# The interface of a helical minibinder with Tola_0924

The starting design was a 74-residue minibinder that laid two helices against the bacterial UPF0352 protein Tola_0924. All structures and outcomes described here were computed from predicted interfaces, and none was measured.

Target sequence: MPILSKYSTEQIESLMQELQGVLQAHNASVDLGLLALGNLATHIINKQVPEALRADVASSFAQALQQSITVTKKVIQ

Starting design: PSVEEMLAAAYKAQEEAFEEYKKEIEELAKEAEKAGKGKREELLREIKRLIIQMFAKQIDLFMEVVEEVKRENQ

Backbone model:
């Protein structure tokens, strides 16, 4: 059993559902949704992460996204 | 430990966490292939929850470094 995040899955899912609702209210296609989320992630990192660590935090986020997509593809086969 | 050392540990921990989550998810996926409809749906929901946790844990690891650096640079 892997070590879990400090945030519960329920807390994360609740926030995800609210964000999905906002995108739906704007009739966001995939490209609008991704550009909005990508620019918001960039803003959060630039605002809250010390400059010296921004690239590493961004790299962690990008790798986590790629790994989640890879794992999903593998288990759906 | 230096910032560089903390980052190196975080990158290593990220890889280790990914491998642990991947292993658990793959085990559940194999069980789901053998399961009847109700059990399969239950297992697929658990896989989804683990993928969410996998993403979140990897972020946690790097935010621990961020918080330590903020404390040192106050």
């Amino acid at each position: 059993m892997p070590i879990l995040s400090k945030y519960s899955t329920e807390q994360i899912e609740s926030l995800m559902q609210e964000l999905q609702g906002v995108l739906q209210a704007h009739n966001a296609s995939v490209d609008l949704g991704l550009l909005a989320l990508g620019n918001l992630a960039t803003h959060i990192i630039n605002k809250q992460v010390p400059e010296a660590l921004r690239a590493d935090v961004a790299s962690s986020f990008a790798q986590a996204l790629q790994q989640s997509i890879t794992v999903t593809k593998k288990v759906i086969q | 430990p230096s910032v560089e050392e903390m980052l190196a540990a975080a990158y290593k921990a990220q890889e280790e966490a990914f491998e642990e989550y991947k292993k658990e998810i793959e085990e559940l996926a194999k069980e789901a292939e053998k399961a009847g409809k109700g059990k399969r749906e239950e297992l697929l929901r658990e896989i989804k929850r683990l993928i969410i946790q996998m993403f979140a844990k990897q972020i946690d690891l790097f935010m621990e470094v961020v918080e330590e650096v903020k404390r040192e640079n106050q």

The binder's second helix made most of the contacts. Its Ile51, Met54, Phe55, Ile59 and Phe62 lay along a target helix from Asp56 to Val71, while its Gln53 and Asp60 hydrogen-bonded to the target's N-terminal loop. The first helix ran alongside and touched both regions.

## The central helix and its borders

Step 1 combined M54N, F55M and K70R, and the predicted result was, in short, far worse. Binder Met54 had rested against target Ser68 and Val71, whereas asparagine hydrogen-bonded to target Gln67. Binder Met55 kept the phenylalanine's partners, and Arg70 kept a bond to the backbone of target Gln48 but left Pro50. Poorer nonpolar packing was a plausible cause, although no replacement was isolated.

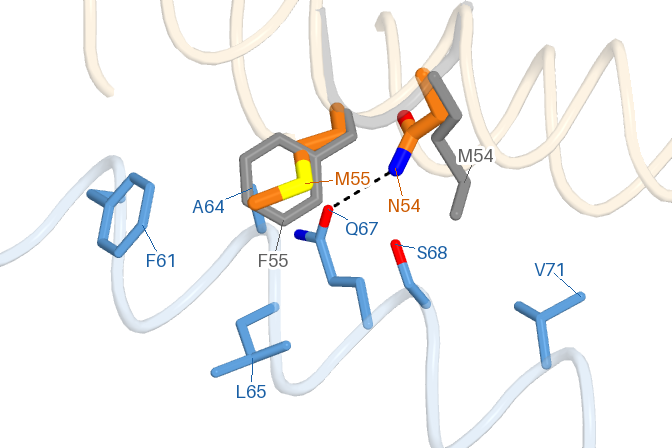
F55M and M54N near target Phe61, Ala64, Gln67 and Val71, with old side chains gray, new ones orange and target residues blue. Each close-up shows one of several predicted models, with close polar atoms joined by dashes; the text follows the consensus of the predictions, so the two can differ.

In step 2, the binder carrying Y11R, Y21F and E33R was computed to bind comparably to the running best, still the starting design. Binder Arg11 exchanged a hydrogen bond and packing with target Asp56 for a salt bridge. Binder Phe21, lacking the hydroxyl, lost a bond to the backbone of target Ile3 but reached Leu4. Binder position 33 made no steady contact in either form.

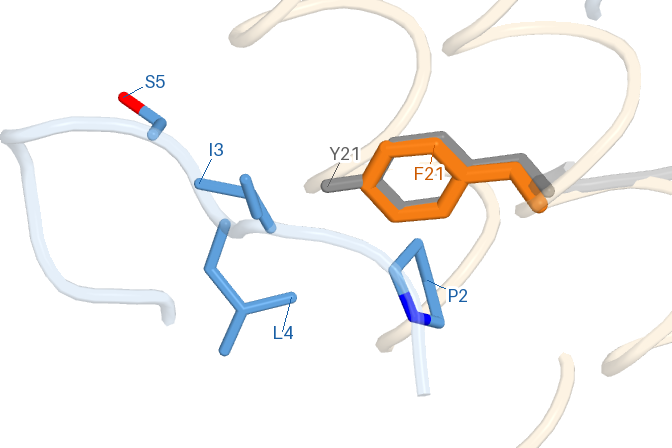
Y21F beside target Pro2, Ile3 and Leu4.

Carrying K57Q in step 3, the binder was essentially unchanged in predicted binding. Lysine and glutamine both leaned on target Ile3, suggesting that this second-helix contact did not need a positive charge.

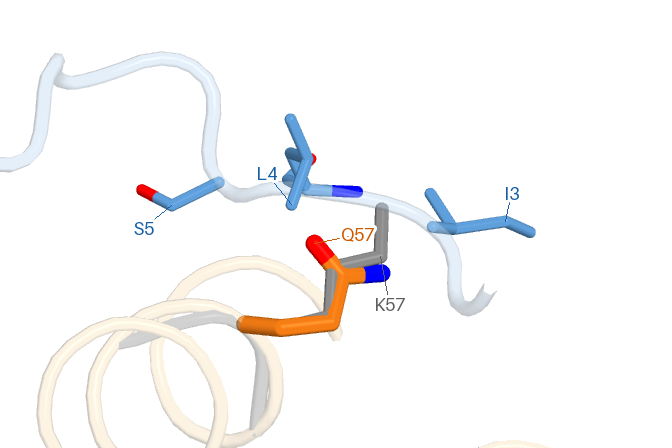
K57Q beside target Ile3, Leu4 and Ser5.

With E24D in step 4, the modelled binder gripped the target about as well as before. The first-helix glutamate had lain against target Pro2, while the shorter aspartate only grazed Met1 and Pro2. Binder Glu20 gained contact with that proline, perhaps compensating.

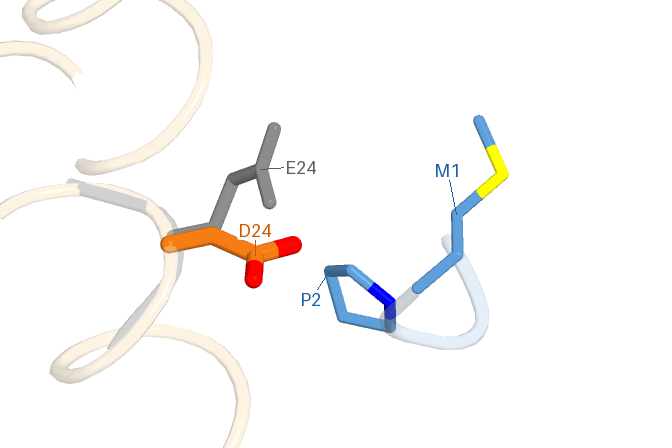
E24D beside target Met1 and Pro2.

Step 5 brought A17S, K22E and Q58I, and the prediction was, in a word, better. Binder Lys22 had touched target Val71 but lay near the like charge of Lys74, with which glutamate now formed a salt bridge. At binder position 58, isoleucine gave up hydrogen bonds to target Ser60 and Gln67 and packed against Ser60 and Ala64. Binder Ser17, like the alanine, had no steady partner. Relief of repulsion or added nonpolar contact could each have explained the gain. All three replacements were carried forward in the new running best.

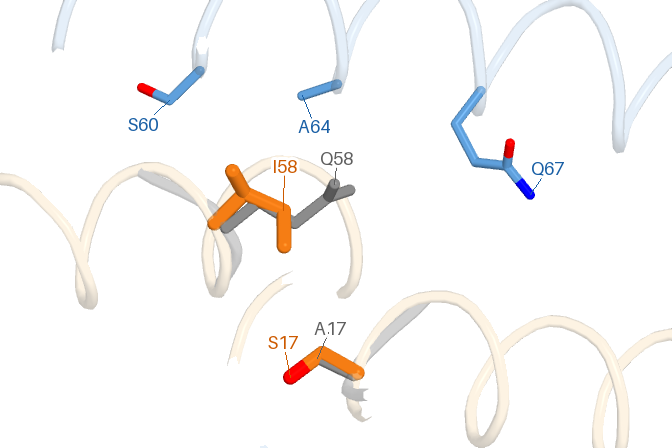
Q58I and A17S with target Ser60, Ala64 and Gln67.

Computationally, the binder carrying R49K in step 6 bound comparably to this new running best. The second-helix lysine stayed against target Thr9 but lacked arginine's salt bridge to Glu13, which apparently contributed little.

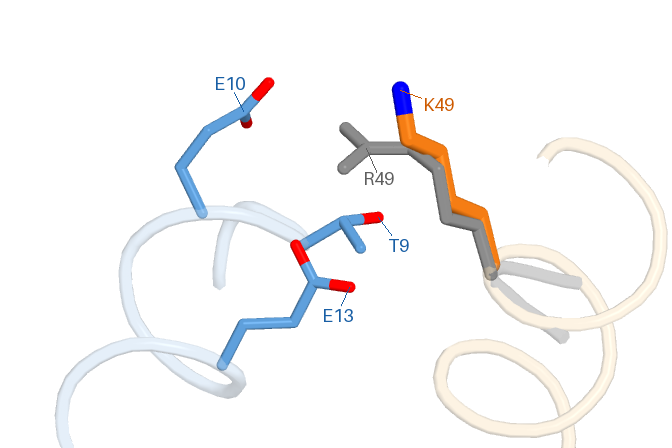
R49K near target Thr9, Glu10 and Glu13.

Carrying F18Y in step 7, the binder was about level with the running best in predicted binding. The first-helix ring still met target Gln63 and Gln67, and packing on Ala64 gave way to a hydrogen bond with its backbone. The bridge from binder Glu22 to target Lys74 disappeared, and the exchange brought no net benefit.

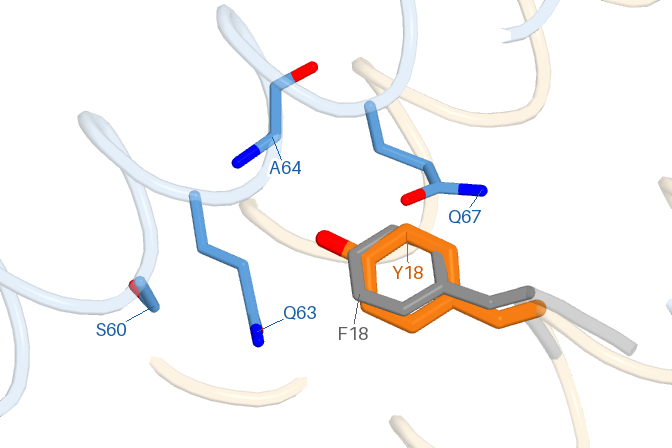
F18Y against target Gln63, Ala64 and Gln67.

## The N-terminal loop and the surface around target Asp56

With A56R, D60F and V66A in step 8, the predicted grip was far worse, and the binder could not be placed confidently. Previously, binder Ala56 had skimmed target Ser5 and Ile12, binder Asp60 had hydrogen-bonded to target Ser5 and the Lys6 backbone, and binder Val66 had met target Val49 and Leu53. Phenylalanine cannot supply those side-chain bonds, and arginine may have crowded the loop, but without a reliable structure these remained conjectures.

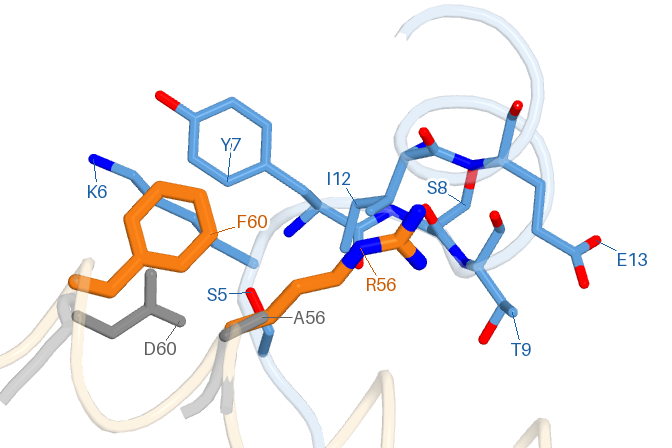
D60F and A56R, laid onto the earlier design's pose, near target Ser5, Lys6 and Ile12.

Step 9 joined L7D, Y11H and A56S, and the prediction, briefly put, was far worse. Binder Leu7 had packed against target Leu53 and Asp56, whereas aspartate put a negative charge near that acidic residue. Binder His11 lost tyrosine's hydrogen bond to the same target aspartate, and binder Ser56 remained a marginal contact. Repulsion and lost packing were likely contributors, though their shares were unknown.

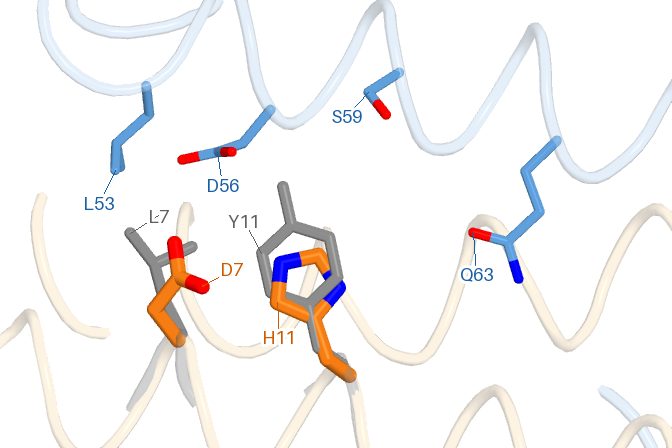
L7D and Y11H near target Leu53 and Asp56.

In step 10, the binder carrying Q14M, F18V and F62A was computed to bind much like the running best. Binder Met14 lost a hydrogen bond to target Gln63, and binder Val18 retained only target Gln67. Binder Ala62 scarcely reached target Ser60, where the ring had covered both it and Asp56. The contacts did not explain why so much loss was tolerated.

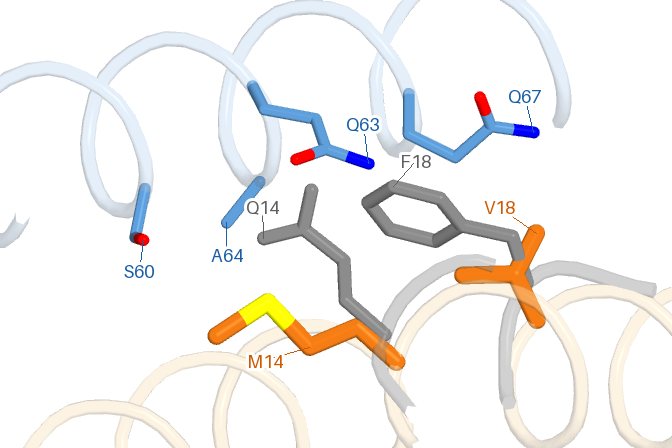
F18V and Q14M near target Ser60, Gln63 and Gln67.

Carrying L44V, F55V and D60E in step 11, the binder was severely impaired in predicted binding. Binder Phe55 had spanned target Phe61, Ala64 and Leu65, but valine reached only Ala64. Binder Glu60 kept the bond to the target's Lys6 backbone and lost that to Ser5, while binder Val44 lost a faint touch on target Val75. Uncovering the hydrophobic patch probably mattered, but could not be separated from the other changes.

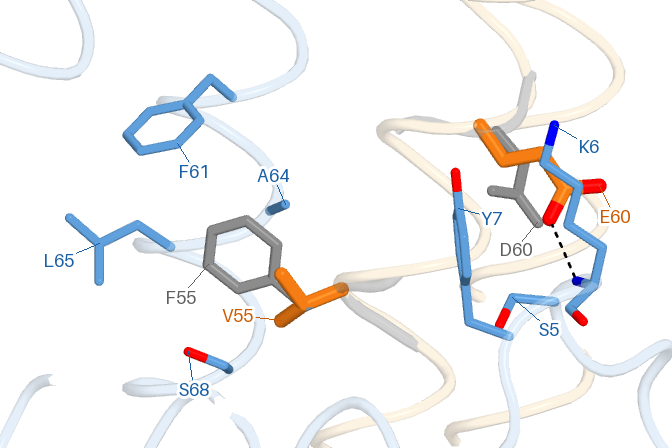
D60E and F55V with target Ser5, Lys6, Phe61, Ala64 and Leu65.

With F62I alone in step 12, the binder was predicted to grip the target better. Isoleucine preserved the ring's contacts with target Asp56 and Ser60 and added Val57. A branched aliphatic side chain seemed to fit this surface better than a flat ring, consistent with the ring having been dispensable in step 10. This design became the running best.

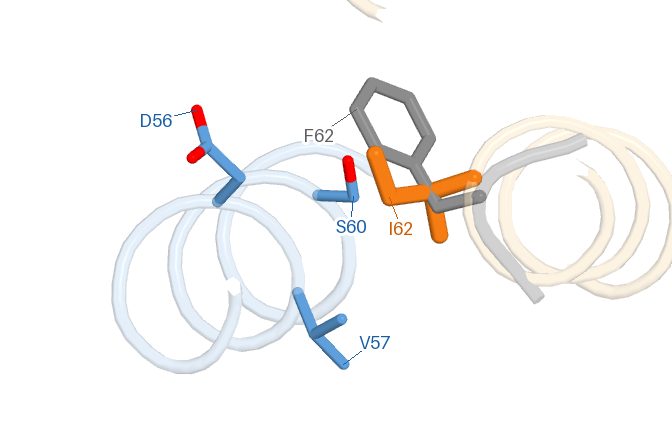
F62I against target Asp56, Val57 and Ser60.

Step 13 introduced F18A, Y21F and K57R, and the predicted effect was, in a word, neutral. Binder Ala18 left target Val71 and only brushed Gln67. Binder Phe21 again traded its bond to target Ile3 for contact with Leu4, and binder Arg57 stayed on target Ile3. Once more, a ring at binder position 18 appeared unnecessary.

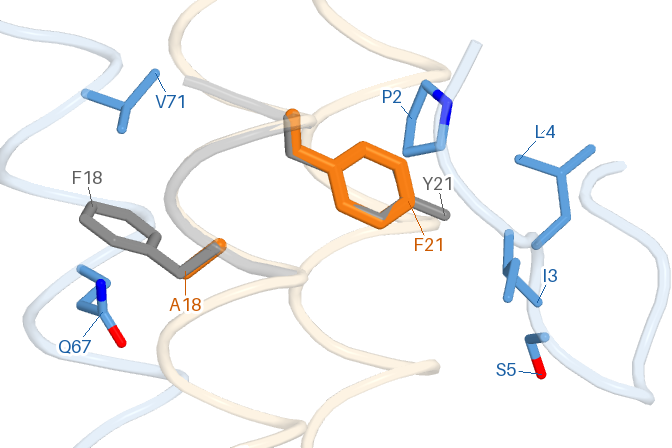
Y21F and F18A with target Pro2, Ile3, Leu4, Gln67 and Val71.

Computationally, the binder carrying D60Y in step 14 bound less favorably than the running best. Tyrosine lay against target Leu4 and Ser5 but lost aspartate's hydrogen bonds to Ser5 and Lys6. Binder Tyr21 and Gln53 each lost a bond to the loop's backbone too. The loop seemed to prefer a short, charged hydrogen-bond acceptor here, in keeping with the variants containing phenylalanine or glutamate.

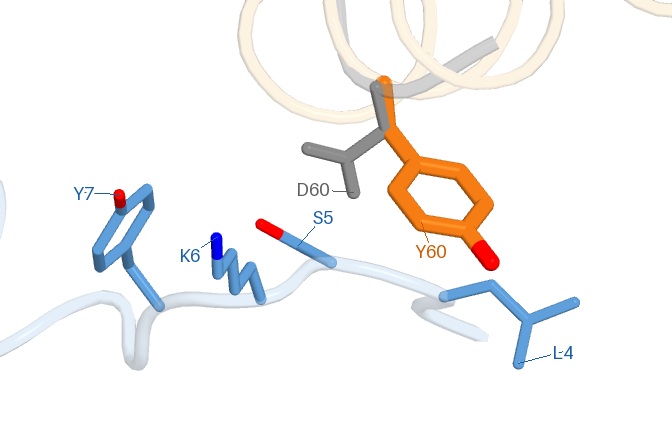
D60Y beside target Leu4, Ser5 and Lys6.

## The surfaces around target Ile12 and Lys74

Carrying E26Q, I51F and A56K in step 15, the binder was impaired in predicted binding. Binder Phe51 added target Thr72 to its contacts with Ser68 and Val71, binder Lys56 extended to target Tyr7 and Ile12, and binder Gln26 stayed peripheral. Meanwhile, binder Glu20 and Tyr21 lost their packing on target Pro2. The larger side chains may have gained local contact at the expense of the fit elsewhere.

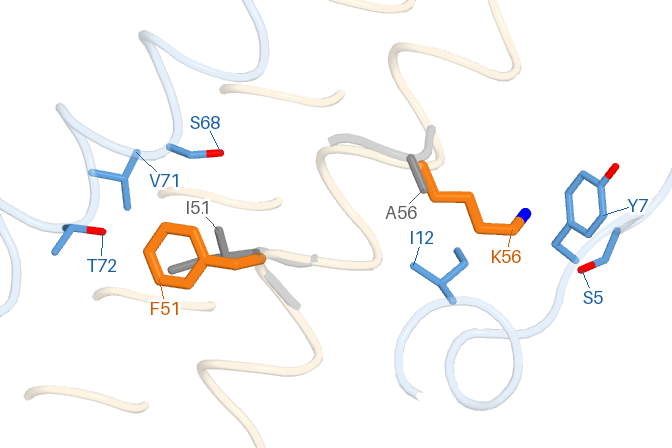
I51F and A56K with target Tyr7, Ile12, Ser68, Val71 and Thr72.

With E26L in step 16, the modelled grip was about the same. Glutamate and leucine alike hardly reached target Lys74, so charge at this edge of the first helix seemed unimportant.

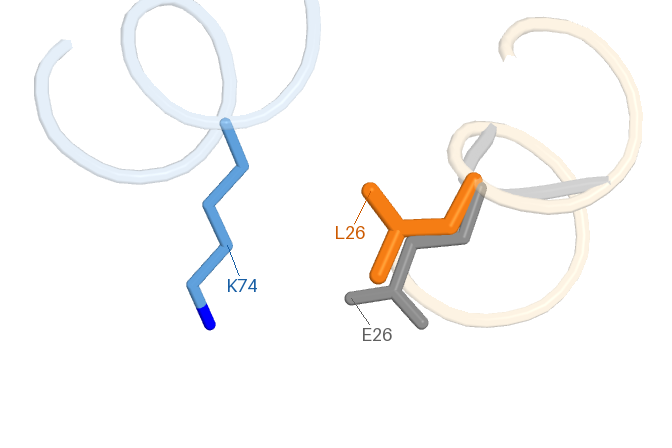
E26L near target Lys74.

Step 17 tested A56S alone, and the one-word summary of the prediction was worse. Both side chains made only glancing contact with target Ser5 and Ile12, so the contacts offered no explanation. One possibility was that the site tolerated neither extra bulk nor polarity, as the arginine and lysine variants also suggested. Serine might therefore have contributed to the loss in step 9.

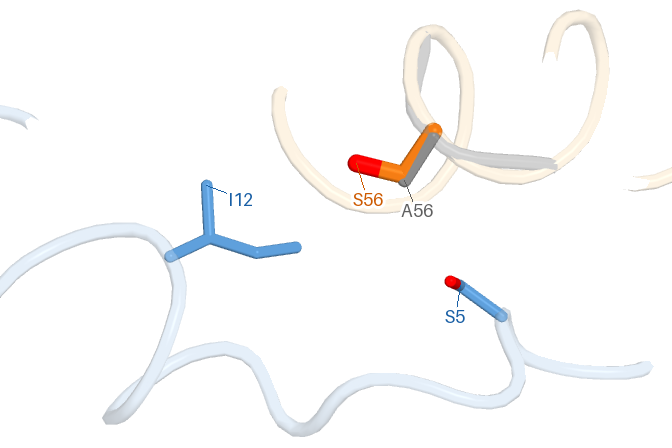
A56S near target Ser5 and Ile12.

## The helix face around target Ser60 and Phe61

In step 18, the binder carrying I51V, I59E and I62R was computed to bind far less favorably than the running best, and no reliable arrangement of the complex emerged. The three isoleucines had contacted a target surface including Val71, Phe61 and Val57, respectively. Bringing two charges to this largely nonpolar face was presumably costly, although shortening binder residue 51 could also have contributed.

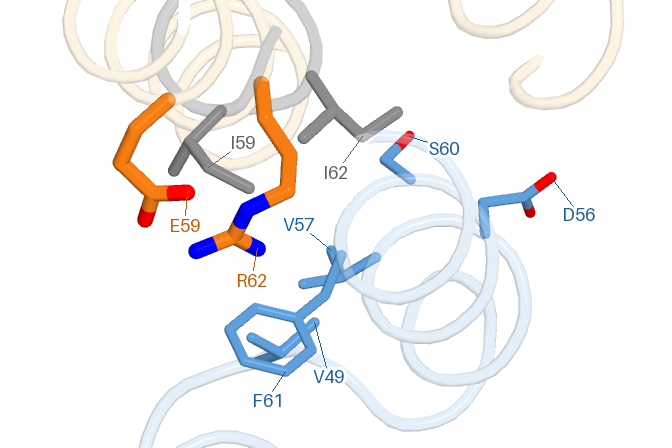
I62R and I59E, laid onto the earlier design's pose, near target Asp56, Val57 and Phe61.

Carrying Y11N, R40G and I58T in step 19, the binder was practically unchanged in predicted binding. Binder Asn11 lost contact with target Asp56, and binder position 40 had no steady partner before or after. Binder Thr58, branched like isoleucine, still sat on target Ser60 and Ala64. New contacts from binder Leu44 and Lys48 to target Ile76 may have offset the loss.

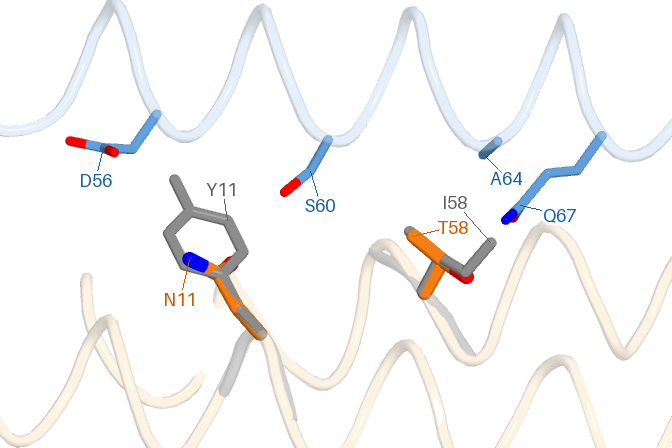
I58T and Y11N with target Asp56, Ser60 and Ala64.

## The interface as a whole

The best design was that of step 12, carrying A17S, K22E, Q58I and F62I. Its interface was confidently modelled, and its predicted binding was far better than that of the starting design.

Final design: PSVEEMLAAAYKAQEESFEEYEKEIEELAKEAEKAGKGKREELLREIKRLIIQMFAKIIDLIMEVVEEVKRENQ

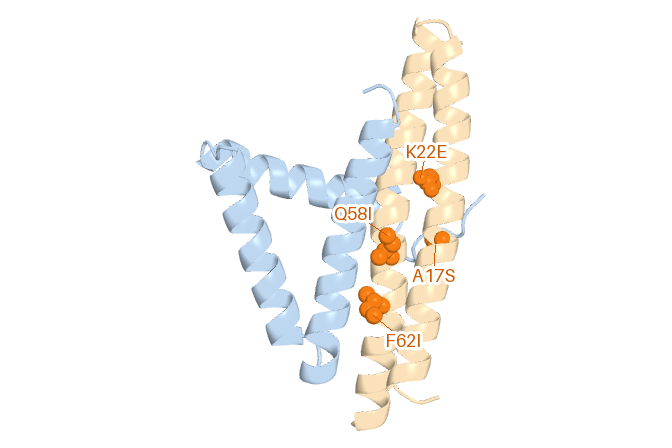
The final complex, with the target pale blue, the binder pale orange and the side chains changed by A17S, K22E, Q58I and F62I as orange spheres.

The predictions favored a nonpolar second-helix face, with binder Ile51, Met54, Phe55, Ile59 and Ile62 covering the target from Val57 to Val71. Only isoleucine at 62 was supported by a single replacement, and the others were inferred from combined changes. At the target's N-terminal loop, the predictions favored binder Asp60 for hydrogen bonding and a small, nonpolar Ala56. Binder Gln53 also bonded to this loop but was never varied.

Binder Glu22 and Ile58 arrived in the same improvement. Because the salt bridge was later lost without net cost, avoiding a positive charge near target Lys74 may have mattered more than pairing with it, and threonine was tolerated at binder position 58. Binder positions 11, 14, 18, 21, 24, 26, 49 and 57 each accepted at least one replacement. The changes to avoid, several seen only in combination, were charges at binder positions 59 and 62, an acid in place of Leu7, smaller side chains at 54 and 55, larger or more polar ones at 56, and loss of the aspartate at 60.